# Antibody mutations against a Brettanomyces CoA-binding domain-containing protein

The site on this Brettanomyces CoA-binding domain-containing protein posed a problem of mixed chemistry. Its largely helical surface placed phenylalanines and other nonpolar groups among acidic side chains, hydroxyls and lysine. An antibody Fv had to cover the greasy patches without cutting polar groups off from both water and bonding partners. All structures and binding effects here came from computation, not measurement, and may be mistaken.

Target sequence: MSAIKQFFSDKTHYFVVGASTQPEKYGNKVLKWYIDHELPVTPVNPNAETKIYGLPVLESLAEALKRHFDKDHPKISVSFVTPPKVSLREIQMVADISALTEIQSLWFQPGSCDDDVINFCECFGFSKEKGNLIDGECILVEGEEGLMK

Starting Fv: VH: EVQLQESGPSLVKPSQTLSLTCSVTGDSVKYGQWSWIRKFPGNKLEYMGYIRLNGKKFYHPSLKSRISITRDTSKNQYYLQLNSVTTEDTATYYCARGLLDYWGQGTSVTVSS VL: DIVLTQSPATLSVTPGDSVSLSCRASQSVIMLLHWYQQKSHESPRLLIKYANTLQSGIPSRFSGSGSGTDFTLSINSVETEDFGMYFCQQSKANPWTFGGGTKLEIK

Modelled complex:
Amino acid sequence: MSAIKQFFSDKTHYFVVGASTQPEKYGNKVLKWYIDHELPVTPVNPNAETKIYGLPVLESLAEALKRHFDKDHPKISVSFVTPPKVSLREIQMVADISALTEIQSLWFQPGSCDDDVINFCECFGFSKEKGNLIDGECILVEGEEGLMK
Amino acid sequence: EVQLQESGPSLVKPSQTLSLTCSVTGDSVKYGQWSWIRKFPGNKLEYMGYIRLNGKKFYHPSLKSRISITRDTSKNQYYLQLNSVTTEDTATYYCARGLLDYWGQGTSVTVSS
Amino acid sequence: DIVLTQSPATLSVTPGDSVSLSCRASQSVIMLLHWYQQKSHESPRLLIKYANTLQSGIPSRFSGSGSGTDFTLSINSVETEDFGMYFCQQSKANPWTFGGGTKLEIK
């Protein structure tokens, strides 16, 4: 199964790290893509408690995940629309509470990861080879294919 | 602020069960990973095991037949049981969060007749 | 189990000296190597995580380096509060393991 199809498995809740209120920013466009496709999504941005498209914004990925681990929680897939250093910081905050392995798949939008991010994720079993780490692909272009059964 | 505090007996007789409690404030034991570590006389540290999200557990192979780690999310506590103790189980016992970034103060346990 | 060997066992220094403590792993832990300080009558304190990342609240005179099997904790200009035990710990494989420790003591 392709990495993109694996990202969109049934009963998955999605997170957009780097979500933005500004329509010209990819953080806004990616969040809107999830909303337009009626996928359950939570925006993450450390800057203030605001809403984007009516969705409450959470301050970090680690805190957002804590809200979604309550019982038979859905699978978790995460889109990153952040500079590589920010992506790494958010991922490390999840690793610090030993929750990183609870994530099914990581998708880094173009410009959102570098070798440091990839090497860190590989320590926790995320790789392109395993199909649970996506980089170099844009969800706005490739995401529709992932939704096809 | 995250705080952990161990509690339990300081003296246990050989062949009995050691039972310890870790009380957590500032975070929830429902999420992440929650560990027990012990330090033997002579400053040797041993990672004993954990309980984590969804109740998943790991136990050190040398302790696997004697150890149990459980939690009570309503009290925000997690527990260590170590069965059939011997004098070699005399140590300071610590609870710790996640990557072991927060530790309790430790509790000294002596196993003696 | 992954064995972590720390050297030296004891390091005697004068405040103001700069020191390096070694940790060698029996097999690669990549970057999943962490450093702790434990002073007398205290619990361990995380100093460095993921080989080279300084924990929040830890003075910048502490730094970490290395990857794979060879790791170093460096203290630039040791202060009197730095004396105590230092442990490395790996989180690459279960069971997680600790090194035997290095005692940093006043000369």

HC and LC mark the antibody's heavy and light chains, each numbered sequentially. Residues without a chain label belong to the target. Each round was built on and compared with the reference, the best design up to that point.

## Round 1: LC p.Tyr50Leu

LC p.Tyr50Leu, in CDR-L2, ranked far worse and was dropped. The tyrosine had rested against target Gln92 and Phe120 and hydrogen-bonded to Asp96, whereas the variant could not be placed reliably on the target. Leucine lacks both the ring and the hydroxyl, so either or both may have been needed.

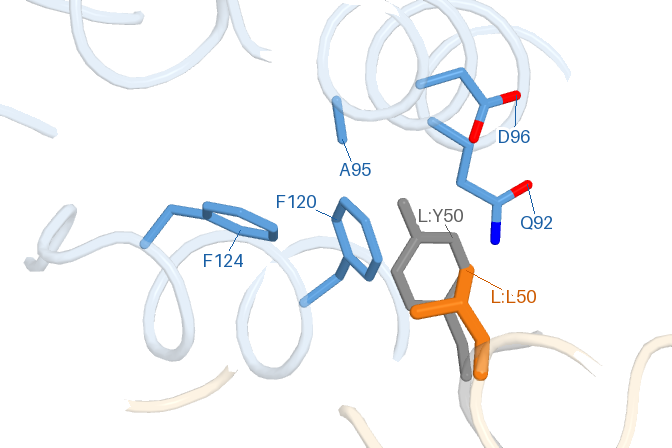
LC p.Tyr50Leu near target Gln92, Asp96 and Phe120, with the old side chain gray, the new one orange and target residues blue. Throughout, dashed lines are the polar contacts of just the one model drawn; only those that persist from model to model count as bonds in the text.

## Round 2: HC p.Tyr31Asn

In CDR-H1, HC p.Tyr31Asn was predicted to be neutral, and the reference stood. Asparagine lay against target Lys66 and Phe69 as tyrosine had, suggesting that this contact did not require an aromatic ring.

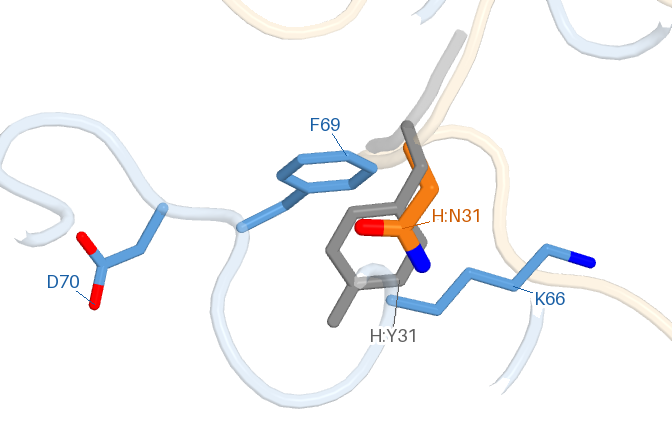
HC p.Tyr31Asn beside target Lys66, Phe69 and Asp70.

## Round 3: HC p.Tyr31Trp

HC p.Tyr31Trp ranked level with the reference and was not kept. The larger ring met the same target residues, Lys66 and Phe69. Together with the asparagine result, this implied that size mattered little here.

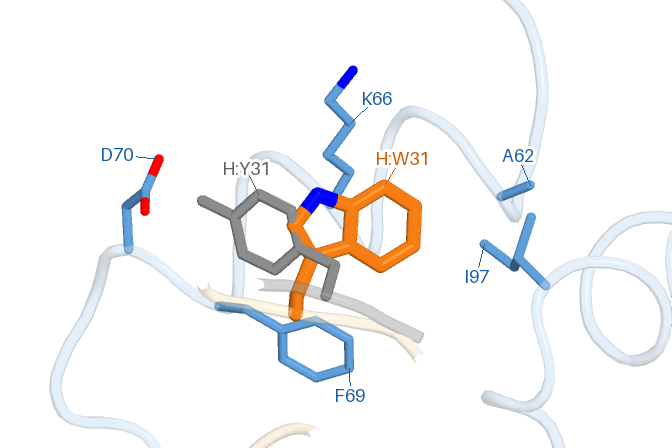
HC p.Tyr31Trp with target Ala62, Lys66, Phe69, Asp70 and Ile97.

## Round 4: HC p.Arg52Ser

The CDR-H2 mutation HC p.Arg52Ser left predicted binding about the same, so arginine stayed. It had formed hydrogen bonds to target Thr101 and the Ser98 backbone, plus a salt bridge to Glu102. Serine held no lasting contact. Those polar bonds may have done little more than repay the cost of displacing water.

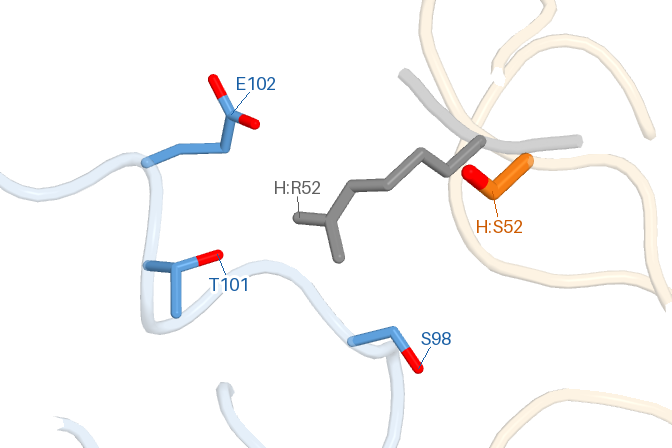
HC p.Arg52Ser near target Ser98, Thr101 and Glu102.

## Round 5: HC p.Gln33Thr and LC p.Met31Asn

Combining HC p.Gln33Thr with LC p.Met31Asn brought a large predicted loss, and both were discarded. The CDR-H1 glutamine had touched target Ser98, while the CDR-L1 methionine had covered Asn119, Phe120 and Cys123. No dependable binding geometry emerged for the variant. Shortening the glutamine or putting an amide against a largely nonpolar patch could have been responsible, but neither was tested alone.

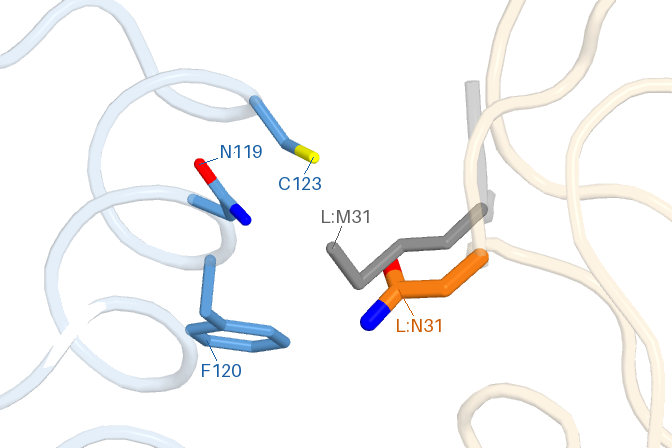
LC p.Met31Asn with target Asn119, Phe120 and Cys123.

## Round 6: LC p.Ile30Met

With LC p.Ile30Met in CDR-L1, the design was predicted to bind better and became the reference. Isoleucine had contacted only target Cys123, while methionine also reached Glu122, plausibly because its chain is longer and more flexible.

Elsewhere, LC Tyr50 gained contact with Ala95 and a hydrogen bond to the Asp96 backbone. HC Lys30 lost its salt bridge to Asp70, and HC Leu53 left Phe69. The benefit may therefore have involved a wider adjustment of the interface.

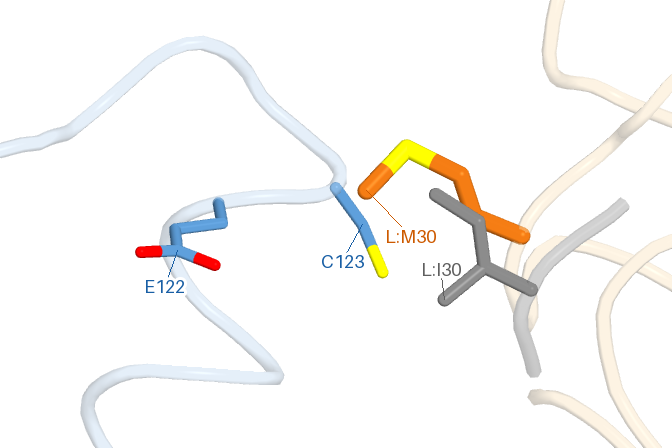
LC p.Ile30Met beside target Glu122 and Cys123.

## Round 7: HC p.Gly32Asn

HC p.Gly32Asn, in CDR-H1, gave a predicted gain and was carried forward. Glycine had only grazed target Ile97, whereas asparagine settled against it, probably filling spare space.

HC Gln33 also gained a hydrogen bond to Ser98, HC Leu53 returned to Phe69, and HC Arg97 no longer sat near the like charge of target Lys66. These shifts may have helped, although HC Arg52 gave up its bonds to Glu102 and the Ser98 backbone.

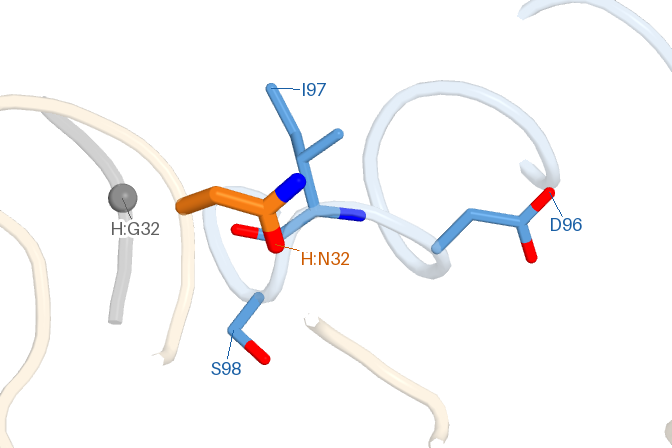
HC p.Gly32Asn near target Asp96, Ile97 and Ser98.

## Round 8: HC p.Tyr31Asp and LC p.Met31Leu

Together, HC p.Tyr31Asp and LC p.Met31Leu were predicted to be beneficial, and both entered the reference. Aspartate kept the tyrosine's contact with target Lys66 but not with Phe69. Leucine lay against Cys123, by then the methionine's only partner.

The contacts alone did not explain the gain. A negative charge near Lys66 might have helped, though no salt bridge appeared, and leucine has less flexibility to lose on binding than methionine. Neither mutation could be credited separately.

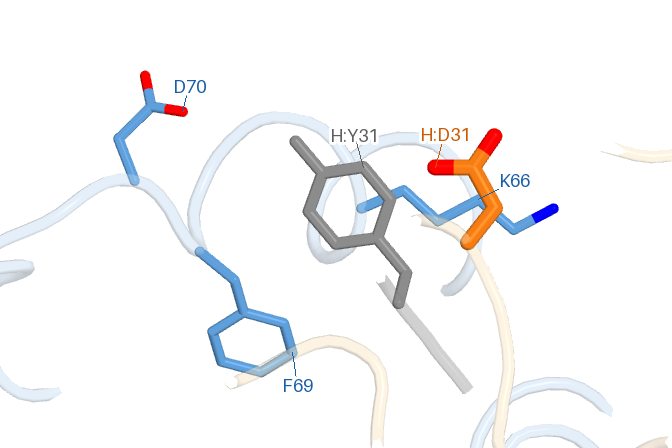
HC p.Tyr31Asp with target Lys66, Phe69 and Asp70.

## Round 9: HC p.Lys56His

The ranking hardly moved with HC p.Lys56His in CDR-H2, and lysine was retained. Its salt bridge to target Glu102 disappeared, and histidine found no stable partner. As in round 4, an individual charge pair with Glu102 seemed dispensable.

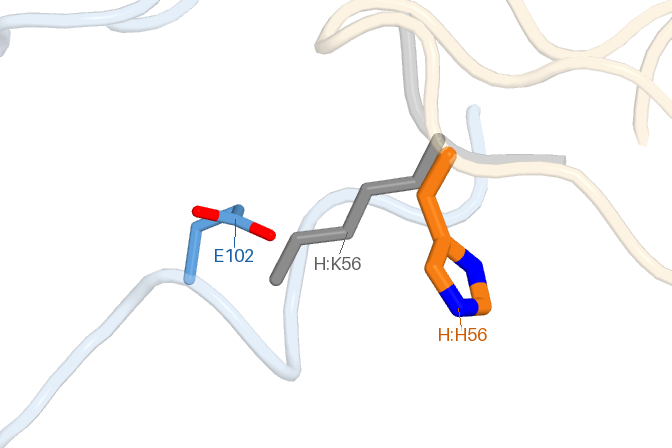
HC p.Lys56His near target Glu102.

## Round 10: HC p.Asn54Tyr

HC p.Asn54Tyr, also in CDR-H2, was predicted to bind about as well as the reference and was set aside. Asparagine had hydrogen-bonded to target Glu102. Tyrosine instead bonded to the Leu65 backbone and spread across Phe69, Asp70, Lys71, His73 and Glu102.

Meanwhile, HC Arg52 traded its packing against Ser98 for its original polar bonds, and HC Leu53 lost Phe69. The broader footprint brought no net benefit, perhaps because covering charged groups carries a desolvation cost.

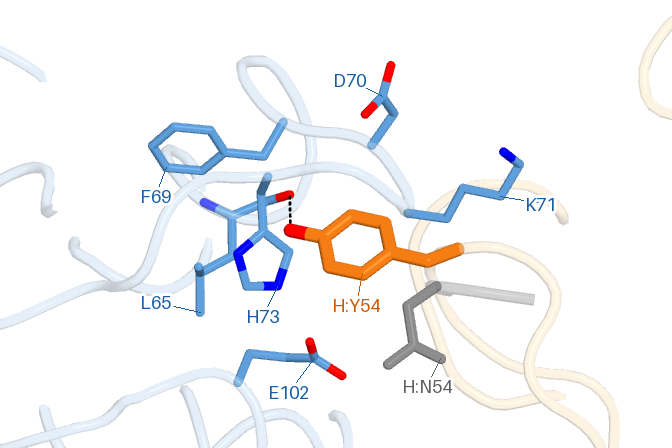
HC p.Asn54Tyr with target Leu65, Phe69, Asp70, Lys71, His73 and Glu102.

## Round 11: HC p.Leu53Pro and LC p.Leu32Phe

The design carrying HC p.Leu53Pro and LC p.Leu32Phe was predicted to bind far worse, so both leucines stayed. The CDR-H2 leucine had covered target Phe69 and Ala99, and the CDR-L1 leucine Cys123 and Phe124. The variant's placement was too uncertain to assign contacts. Proline could have distorted its loop, or phenylalanine could have crowded the target, but the pairing left the cause unresolved.

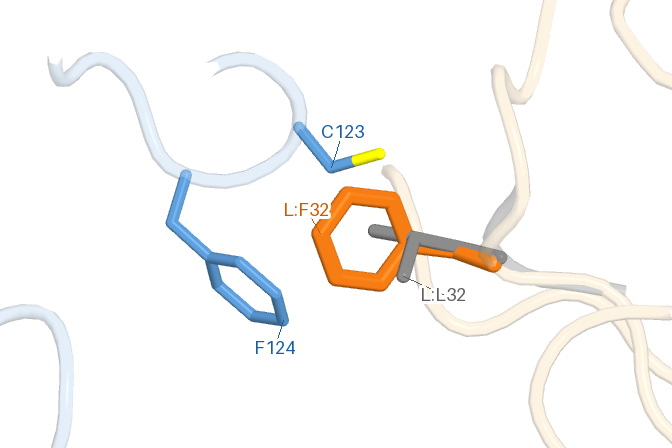
LC p.Leu32Phe, overlaid on the earlier design's pose, beside target Cys123 and Phe124.

## Round 12: LC p.Leu32Gly

LC p.Leu32Gly was predicted to be deleterious and was rejected. Where leucine had fitted against target Cys123 and Phe124, glycine merely brushed Cys123. Neighboring LC Leu31 also switched from Cys123 to Phe120. Lost hydrophobic contact was the likely cause, possibly compounded by a looser loop.

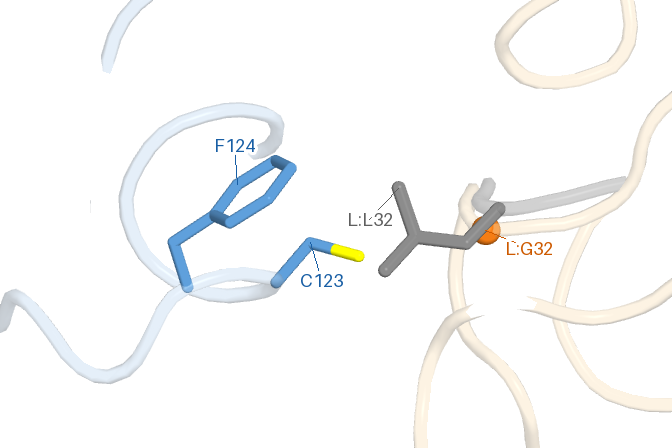
LC p.Leu32Gly near target Cys123 and Phe124.

## Round 13: HC p.Leu53Trp

Neither a predicted gain nor a loss followed from HC p.Leu53Trp, and the reference was unchanged. Tryptophan kept the leucine's contacts with target Phe69 and Ala99 and added Ser98 and Glu102. However, HC Arg52 lost Ser98, and HC Asn54 and HC Lys56 lost their bonds to Glu102. The ring apparently gained contacts at its neighbors' expense.

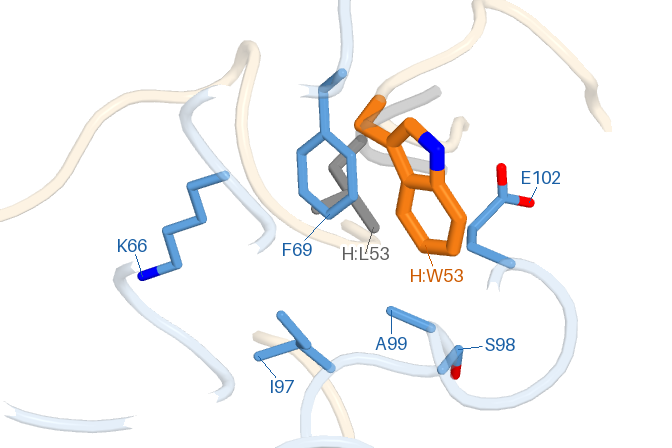
HC p.Leu53Trp with target Phe69, Ser98, Ala99 and Glu102.

## Round 14: HC p.Gly98Arg

In CDR-H3, HC p.Gly98Arg ranked worse and was not adopted. Glycine had scarcely reached target Asp96, while arginine pressed against Asp96 and Ile97 without forming a salt bridge. HC Arg52 regained its hydrogen bond to the Ser98 backbone, but HC Gln33 lost its packing against Ser98 and HC Asn54 its bond to Glu102. Accommodating a bulky, unpaired charge may have cost more than the new contacts returned.

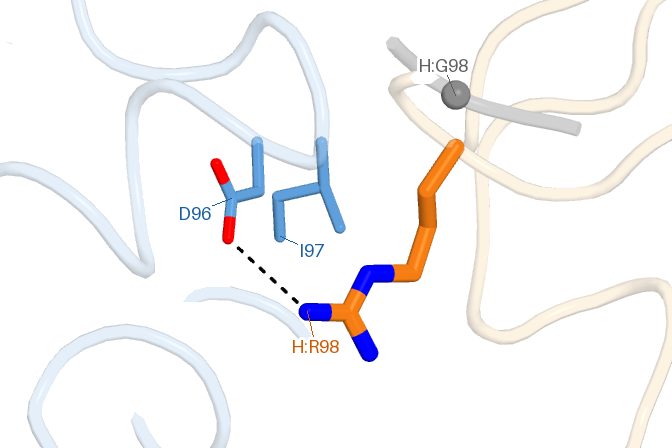
HC p.Gly98Arg beside target Asp96 and Ile97.

## The final design and what the predictions favored

The best design was the round 8 reference, carrying HC p.Tyr31Asp, HC p.Gly32Asn, LC p.Ile30Met and LC p.Met31Leu. It ranked far better than the start, and its interface was predicted with confidence.

Final Fv: VH: EVQLQESGPSLVKPSQTLSLTCSVTGDSVKDNQWSWIRKFPGNKLEYMGYIRLNGKKFYHPSLKSRISITRDTSKNQYYLQLNSVTTEDTATYYCARGLLDYWGQGTSVTVSS VL: DIVLTQSPATLSVTPGDSVSLSCRASQSVMLLLHWYQQKSHESPRLLIKYANTLQSGIPSRFSGSGSGTDFTLSINSVETEDFGMYFCQQSKANPWTFGGGTKLEIK

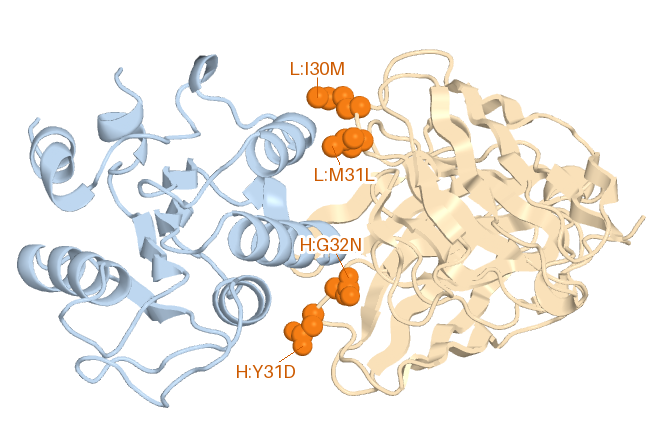
The whole final complex, with the target pale blue, the antibody pale orange and side chains that differ from the start as orange spheres.

On the light chain, the predictions favored a polar aromatic beside a nonpolar patch. LC Tyr50 met target Gln92 and Phe120 and hydrogen-bonded to Asp96, which also paired with LC Lys49. LC Met30, LC Leu31 and LC Leu32 gathered around target Cys123, with the methionine extending to Glu122 and LC Leu32 to Phe124.

On the heavy chain, they favored HC Asn32 against target Ile97, alongside HC Gln33 bonding to Ser98 and a hydrophobic side chain at HC position 53 over Phe69 and Ala99. HC position 31 accepted varied side chains near target Lys66, and the individual polar contacts from HC positions 52, 54 and 56 appeared replaceable.

The predictions argued against leucine at LC position 50, glycine at LC position 32, arginine at HC position 98, and the paired mutations of rounds 5 and 11. Modest extensions toward nearby target residues were rewarded, whereas large rings in CDR-H2 added contacts without improving predicted binding.